Interviewer: The target is a DUF4911 domain-containing protein from Veillonellaceae: MLFEEYVYFQVEPSQMTLVNRITEGFDHMGVLTALNGRKGTACLRTTADTAAEARQLLRDLPIDVRFLTYAEALRESE

The starting nanobody, numbered sequentially along its chain, is: QVQLVESGGGLVQPGGSLRLSCAASRSISSFGLVGWYRQAPGKERESVASHFRGDITVYADSVKGRFTISRDNAKNTVYLQMNSLKPEDTAVYYCTTLDSRPSSTSWGQGTQVTVSS

Backbone model:
Amino acid sequence: MLFEEYVYFQVEPSQMTLVNRITEGFDHMGVLTALNGRKGTACLRTTADTAAEARQLLRDLPIDVRFLTYAEALRESE
Amino acid sequence: QVQLVESGGGLVQPGGSLRLSCAASRSISSFGLVGWYRQAPGKERESVASHFRGDITVYADSVKGRFTISRDNAKNTVYLQMNSLKPEDTAVYYCTTLDSRPSSTSWGQGTQVTVSS
């Protein structure tokens, strides 16, 4: 089930494994879930309390990350 | 909140090298992320190099193979070794850290790197 409080984003598909490895190193980021591997669409299963920190981590990566709204994520996961 | 002090910037010729240092006010051994950003005049701030827990390093494509991030936990210091410098590397360089809590901050002043012939 996809909740509105999760952090939704898209990266180049080849970078998905790297993002997963990075986020696994942080206790509070939630679990990364791939929504569409071909498009590079994923979410971090955050709580309301951890979402801001998770967005900051993704913004701080030296890779291109496109954040998605909930509506965009549902469309891109199809 | 950790305090970070960047140093080691300066004026160098193209092809030269610099080593930037970032001294932290407390132990950095538990930080999940230590990293370097830069901001050139008229440009957005960009992430240059990051060192994550688990000894994972990530570099921006523009610096890959030329820059090396490292940390010395005993000295609470993060380094950026910059080799083969180009005019496009000219920027103010900021270091940052992210602990489990709270969010990391960079020092507001940074250290200027100028690469000019």

Designer: All structures and binding effects here are computational predictions, with no experimental measurements behind them.

Interviewer: The starting binder has no reliable pose, so its contacts are unclear. How would S100H/T105Q, in its CDR3 loop, change engagement with the target?

Designer: It strengthens predicted engagement and becomes the template. H100 rests on target D27, with a hydrogen bond between their backbones, and Q105 hydrogen-bonds to target Q56. Either could help settle the loop.

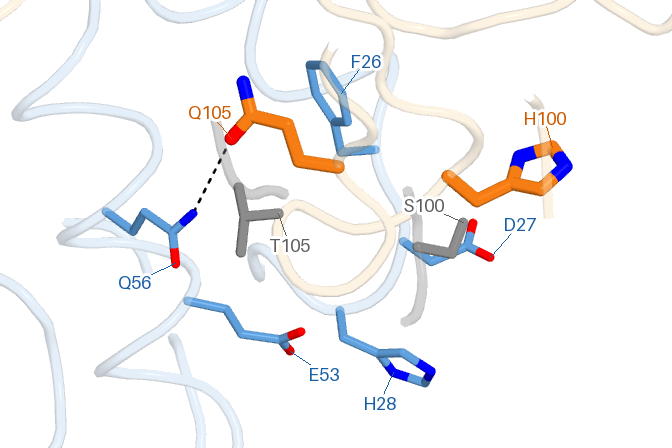
S100H/T105Q near target D27 and Q56, with old side chains gray, new ones orange and target residues blue. The close-ups each come from a single predicted structure, whose polar contacts are dashed; only those that persist from model to model count as bonds in the text.

Interviewer: Binder G32 in CDR1 grazes target G25 and F26, R53 in CDR2 hydrogen-bonds to G25's backbone, and D99 brushes F26. Would G32W/R53N/D99W bind more strongly?

Designer: No, predicted binding weakens. W32 reaches target I22, G25 and F26, but N53 loses the hydrogen bond and W99 finds no steady partner. Binder P102 also leaves target M29, so the added bulk may displace existing contacts.

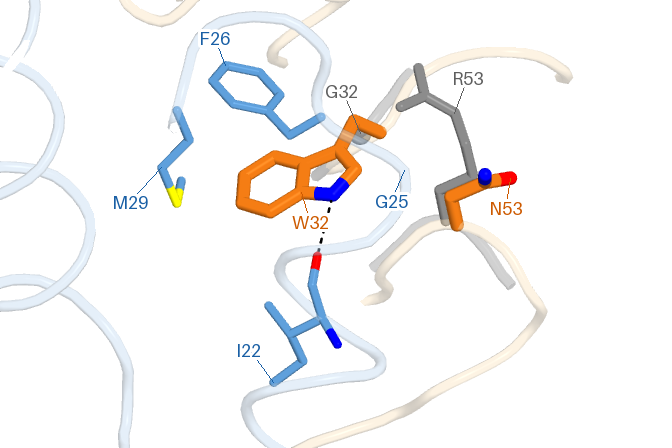
G32W and R53N beside target I22, G25 and F26.

Interviewer: Binder S50 and Y59, in CDR2, both skim target P62, and G32 still grazes G25 and F26. Where does G32R/S50P/Y59W land relative to the template?

Designer: Below it, in the predictions. R32 forms a salt bridge with target D27, P50 sits against P62, and W59 adds little. Perhaps that cannot offset binder R53 losing its backbone bond and I56 leaving target I22.

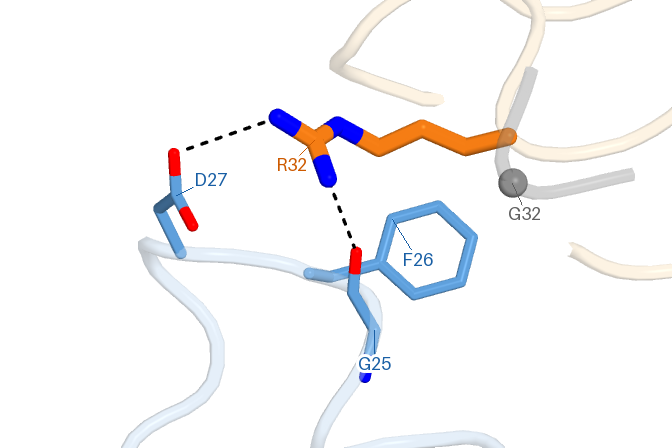
G32R beside target G25, F26 and D27.

Interviewer: In CDR2, F52 lies against target I22, F26 and L61, R53 bonds to G25, and G54's backbone bonds to R21. How would F52Y/R53F/G54Y change engagement?

Designer: The modelled engagement weakens. Y52 keeps the same neighbors, F53 rests on G25 and F26, and Y54 leans on R21. Both hydrogen bonds disappear, and the extra aromatic contact apparently fails to replace them.

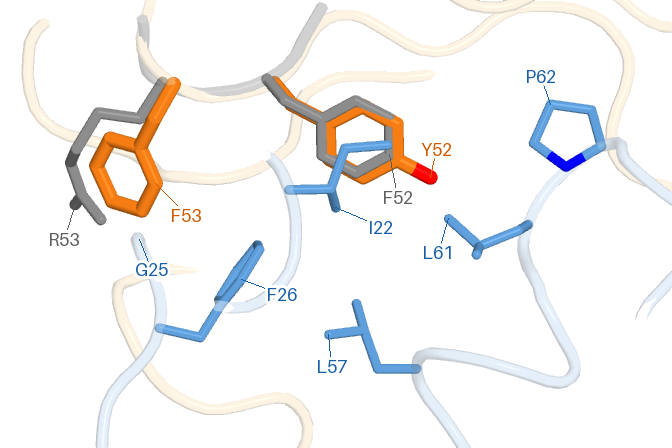
F52Y and R53F near target I22, G25, F26 and L61.

Interviewer: Binder L33 brushes target F26, L98 in CDR3 presses against it, and Q105 bonds to target Q56. With L33M/L98Y/Q105V, would binding get stronger?

Designer: Yes, predicted binding gets much stronger, and this becomes the template. Y98 spans target F26, L57 and D60 and hydrogen-bonds to D60, which binder framework residues Y37 and S47 also bond with. M33 and V105 make only glancing contact. Tyrosine is the likeliest contributor, offering a ring for the nonpolar surface and a hydroxyl for the acid, though it isn't tested alone.

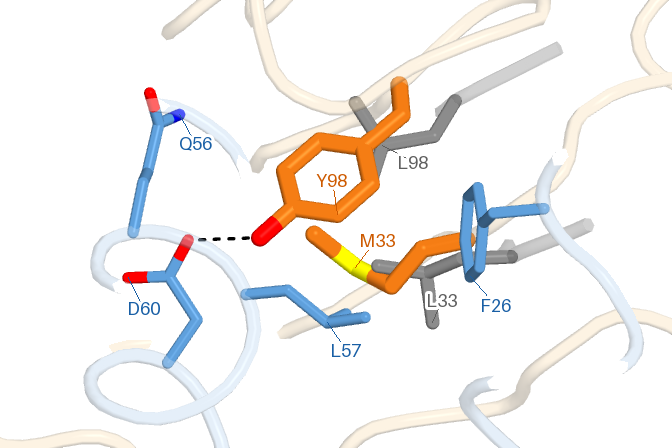
L98Y and L33M near target F26, L57 and D60.

Interviewer: Binder F52 now contacts target I22, F26, L57 and L61. P102, in CDR3, nestles against target F26, M29, E53 and Q56. Where does F52W/P102R land?

Designer: It is predicted to fall far below the template. W52 keeps its neighbors, but R102 has no lasting contact. Binder R101 loses its salt bridge to target E53, and Y98 its bond to D60. I suspect the compact, rigid proline holds CDR3 in place.

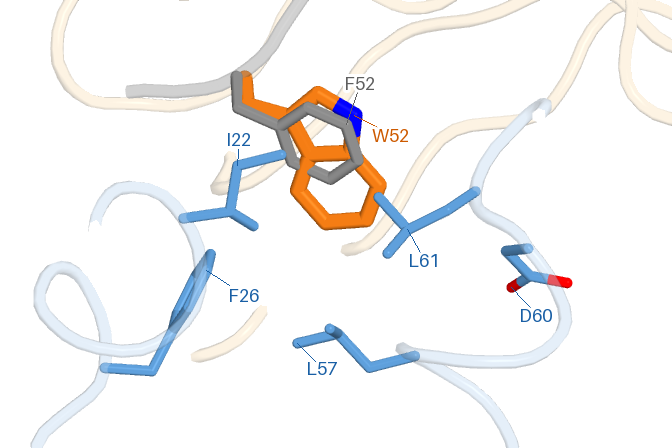
F52W among target I22, F26, L57 and L61.

Interviewer: Binder R53 bonds to target G25, while S103 bonds to target E53 through both backbone and side chain. What would R53N/S103H do to engagement?

Designer: It weakens sharply in the model. N53 again loses its bond. H103 leaves E53 for Q56 and D60, while binder Y37 and S47 lose their bonds to D60. Histidine may be too large for serine's place.

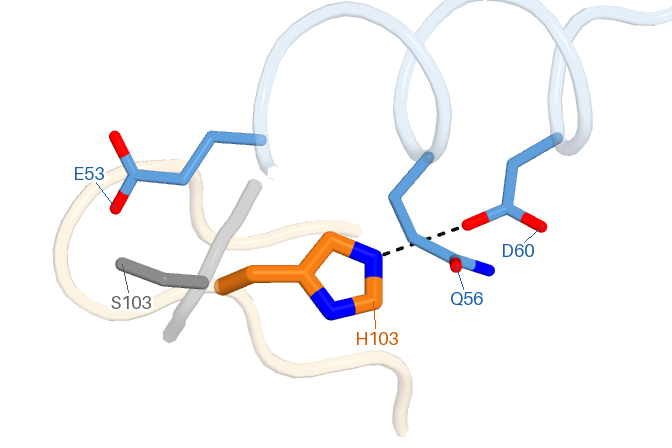
S103H near target E53, Q56 and D60.

Interviewer: Binder Y98 touches target F26, L57 and D60, and V105 grazes Q56. Would Y98L/V105T strengthen binding?

Designer: No, it is expected to weaken. L98 keeps only F26, T105 has no steady contact, and the framework's hold on D60 loosens. That supports a role for tyrosine's reach and hydroxyl.

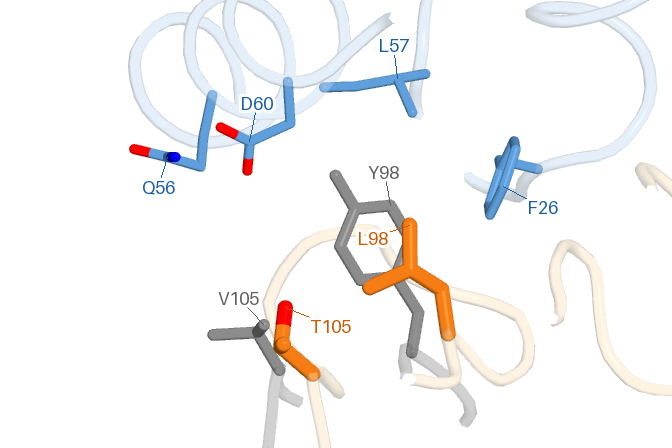
Y98L/V105T near target F26, Q56, L57 and D60.

Interviewer: Binder F52 covers the nonpolar patch around target I22, R101 pairs with E53, and V105 skims Q56. Where does F52I/R101Y/V105H land?

Designer: Below the template, as computed. I52 retains only I22, Y101 trades the salt bridge for contact with target D27 and H28, and H105 meets Q56. Reduced nonpolar coverage and the lost charge pair probably outweigh the gains.

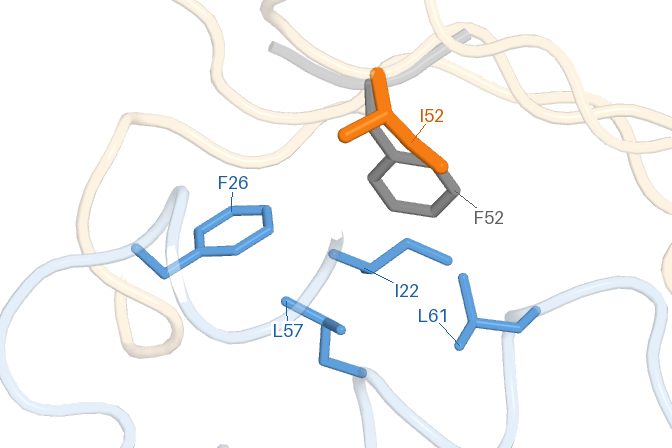
F52I near target I22, F26, L57 and L61.

Interviewer: Binder I56 lies against target R21 and I22, Y59 brushes P62, and Y98 bonds to D60. How would I56R/Y59F/Y98L affect engagement?

Designer: Predicted engagement drops steeply, with no dependable pose left. The previous Y98L candidate keeps a pose, so another change probably contributes. R56 might be repelled by target R21, but there are no contacts to confirm that.

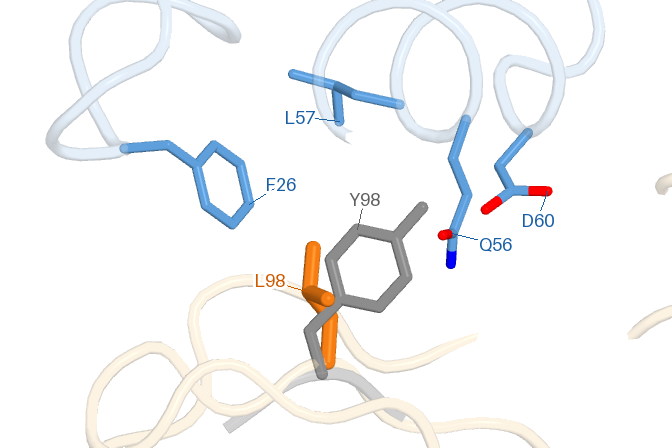
Y98L, laid onto the template's pose, near target F26, L57 and D60.

Interviewer: Binder V34 has no steady target contact, F52 sits on the nonpolar patch, and H100 grazes target F26. If the binder carried V34L/F52W/H100A, would it bind more strongly?

Designer: Yes, by prediction, and this becomes the template. W52 covers the patch and extends to target D60, while binder P102 gains target L57. L34 makes no steady contact and A100 only skims F26. The larger ring may help, although the credit is shared. This also points to P102R as the problem in the earlier tryptophan candidate.

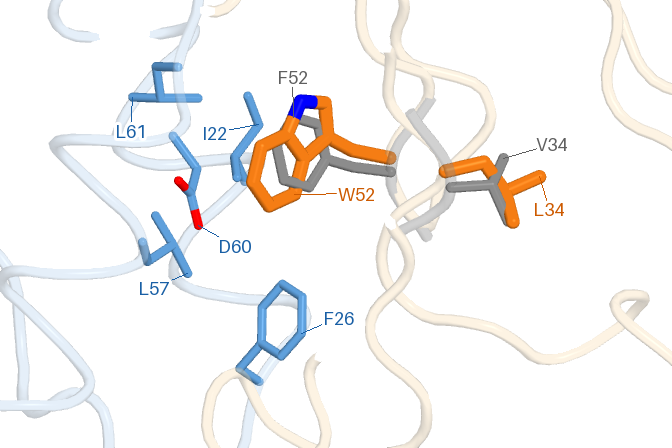
F52W and V34L, with target I22, F26, L57, D60 and L61.

Interviewer: Binder V58 touches target L18 and P62, and P102 contacts F26, M29, E53, Q56 and L57. Where does V58L/P102D land?

Designer: Far below the template in the predictions. L58 keeps its partners, but D102 only brushes target H28 and E53. An acid probably fits poorly on this partly nonpolar surface beside the negative E53.

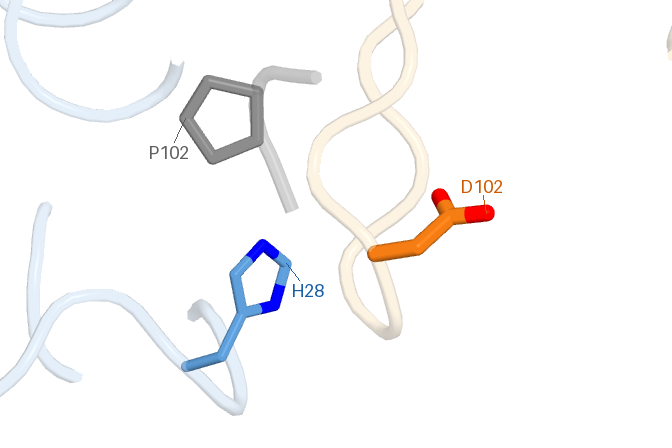
P102D near target H28, with the old binder laid onto the new pose.

Interviewer: Binder W52 spans target I22 to D60, Y98 touches F26 and bonds to D60, and P102 sits between F26 and Q56. How would W52F/Y98I/P102G change engagement?

Designer: It weakens the modelled engagement. F52 gives up L57 and D60 while gaining P62, I98 makes contact without a hydrogen bond, and G102 hardly reaches the target. Binder R53 gains a salt bridge to target D27, seemingly too little to offset the lost bonds around D60.

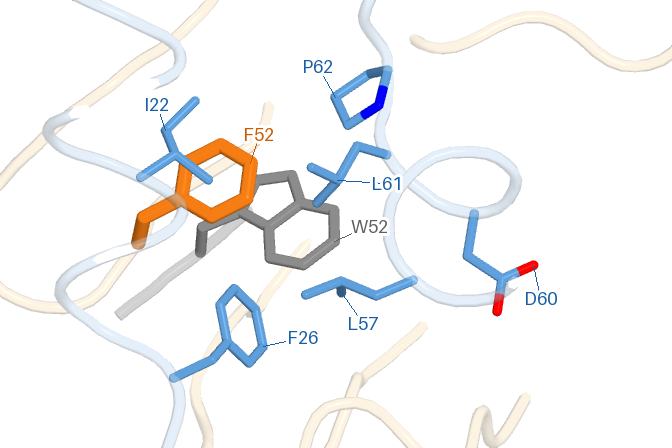
W52F near target I22, F26, L57, D60 and L61.

Interviewer: Binder R53 bonds to target G25, I56 rests on R21 and I22, and S103 grips E53. Would R53Y/I56E/S103N improve binding?

Designer: No, predicted binding is far weaker, and the pose becomes uncertain. Three contact points change together, so the cause is unresolved. With E56, even a charge opposite to target R21 fails to rescue this combination.

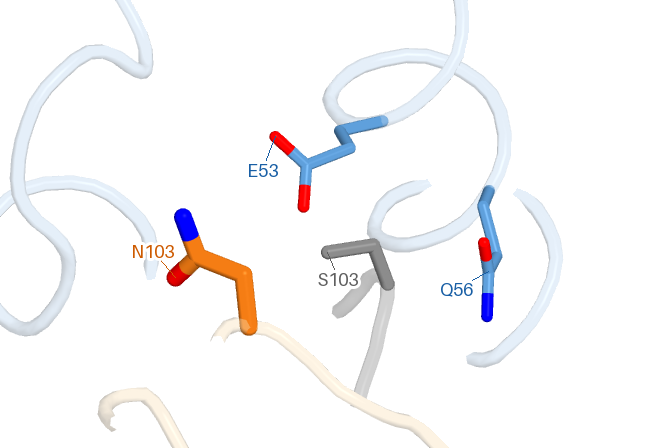
S103N, laid onto the template's pose, near target E53 and Q56.

Interviewer: Binder G32 skims target F26, Y59 skims P62, and S103 bonds to E53. Where does G32S/Y59E/S103P land?

Designer: It is computed to land far below the template, without a trustworthy pose. Proline lacks both serine's hydroxyl and its backbone NH, so losing the bonds to E53 is a plausible cause.

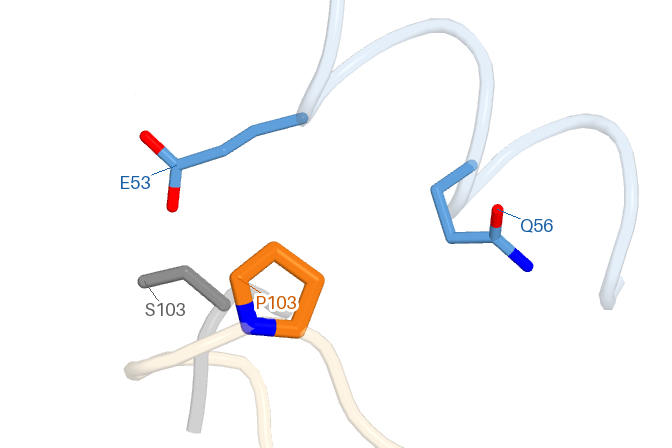
S103P near target E53 and Q56.

Interviewer: Binder P102 fits against target F26, M29, Q56 and L57, and S103 holds E53. How would P102G/S103T change engagement?

Designer: Engagement is predicted to weaken. G102 only grazes target F26 and H28, and T103 loses the bonds to E53 despite keeping a hydroxyl. A more flexible loop or threonine's branching could be responsible.

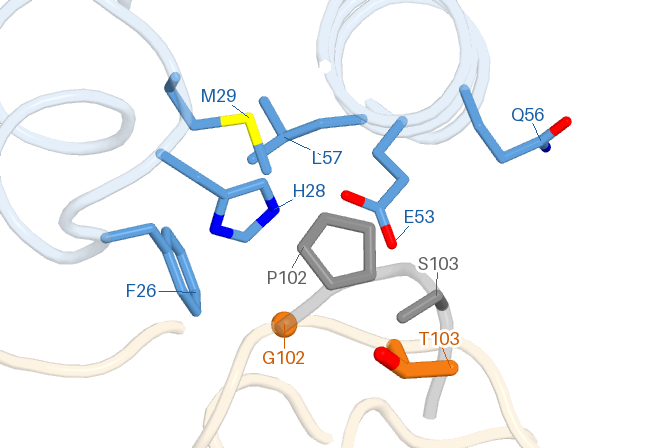
P102G/S103T near target F26, H28, M29 and E53.

Interviewer: Which design comes out best overall, and what does this target want?

Designer: The template carrying L33M/V34L/F52W/L98Y/S100A/T105V, which has a confident modelled interface and is predicted to bind far better than the start: QVQLVESGGGLVQPGGSLRLSCAASRSISSFGMLGWYRQAPGKERESVASHWRGDITVYADSVKGRFTISRDNAKNTVYLQMNSLKPEDTAVYYCTTYDARPSSVSWGQGTQVTVSS

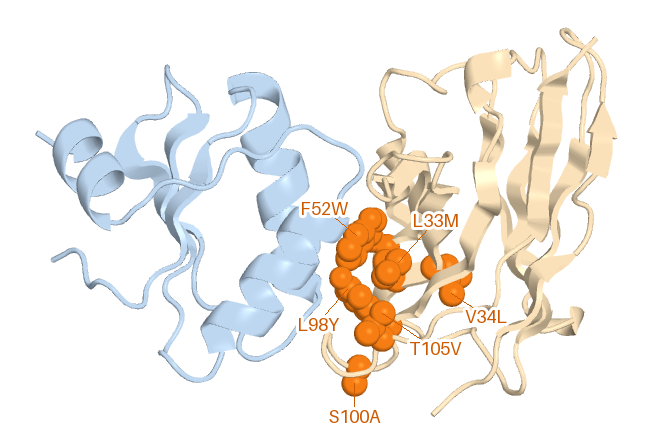
The final complex, with the target pale blue, the binder pale orange and side chains that differ from the start as orange spheres.

The predictions favor a large aromatic at binder position 52, covering target I22, F26, L57 and L61. Nonpolar binder I56 and V58 extend that coverage toward target R21, L18 and P62, while binder R53 bonds to target G25's backbone.

They also favor polar partners for two target acids. D60 takes hydrogen bonds from binder Y98, Y37 and S47. E53 pairs with positively charged R101 and the small hydroxyl-bearing S103, and between those two, P102 supplies a compact, rigid contact.

The predictions argue against charge or glycine at 102, larger residues or proline at 103, charge at 56, aliphatic replacements for Y98, and replacing R53. Because substitutions always come in groups, these preferences remain inferences.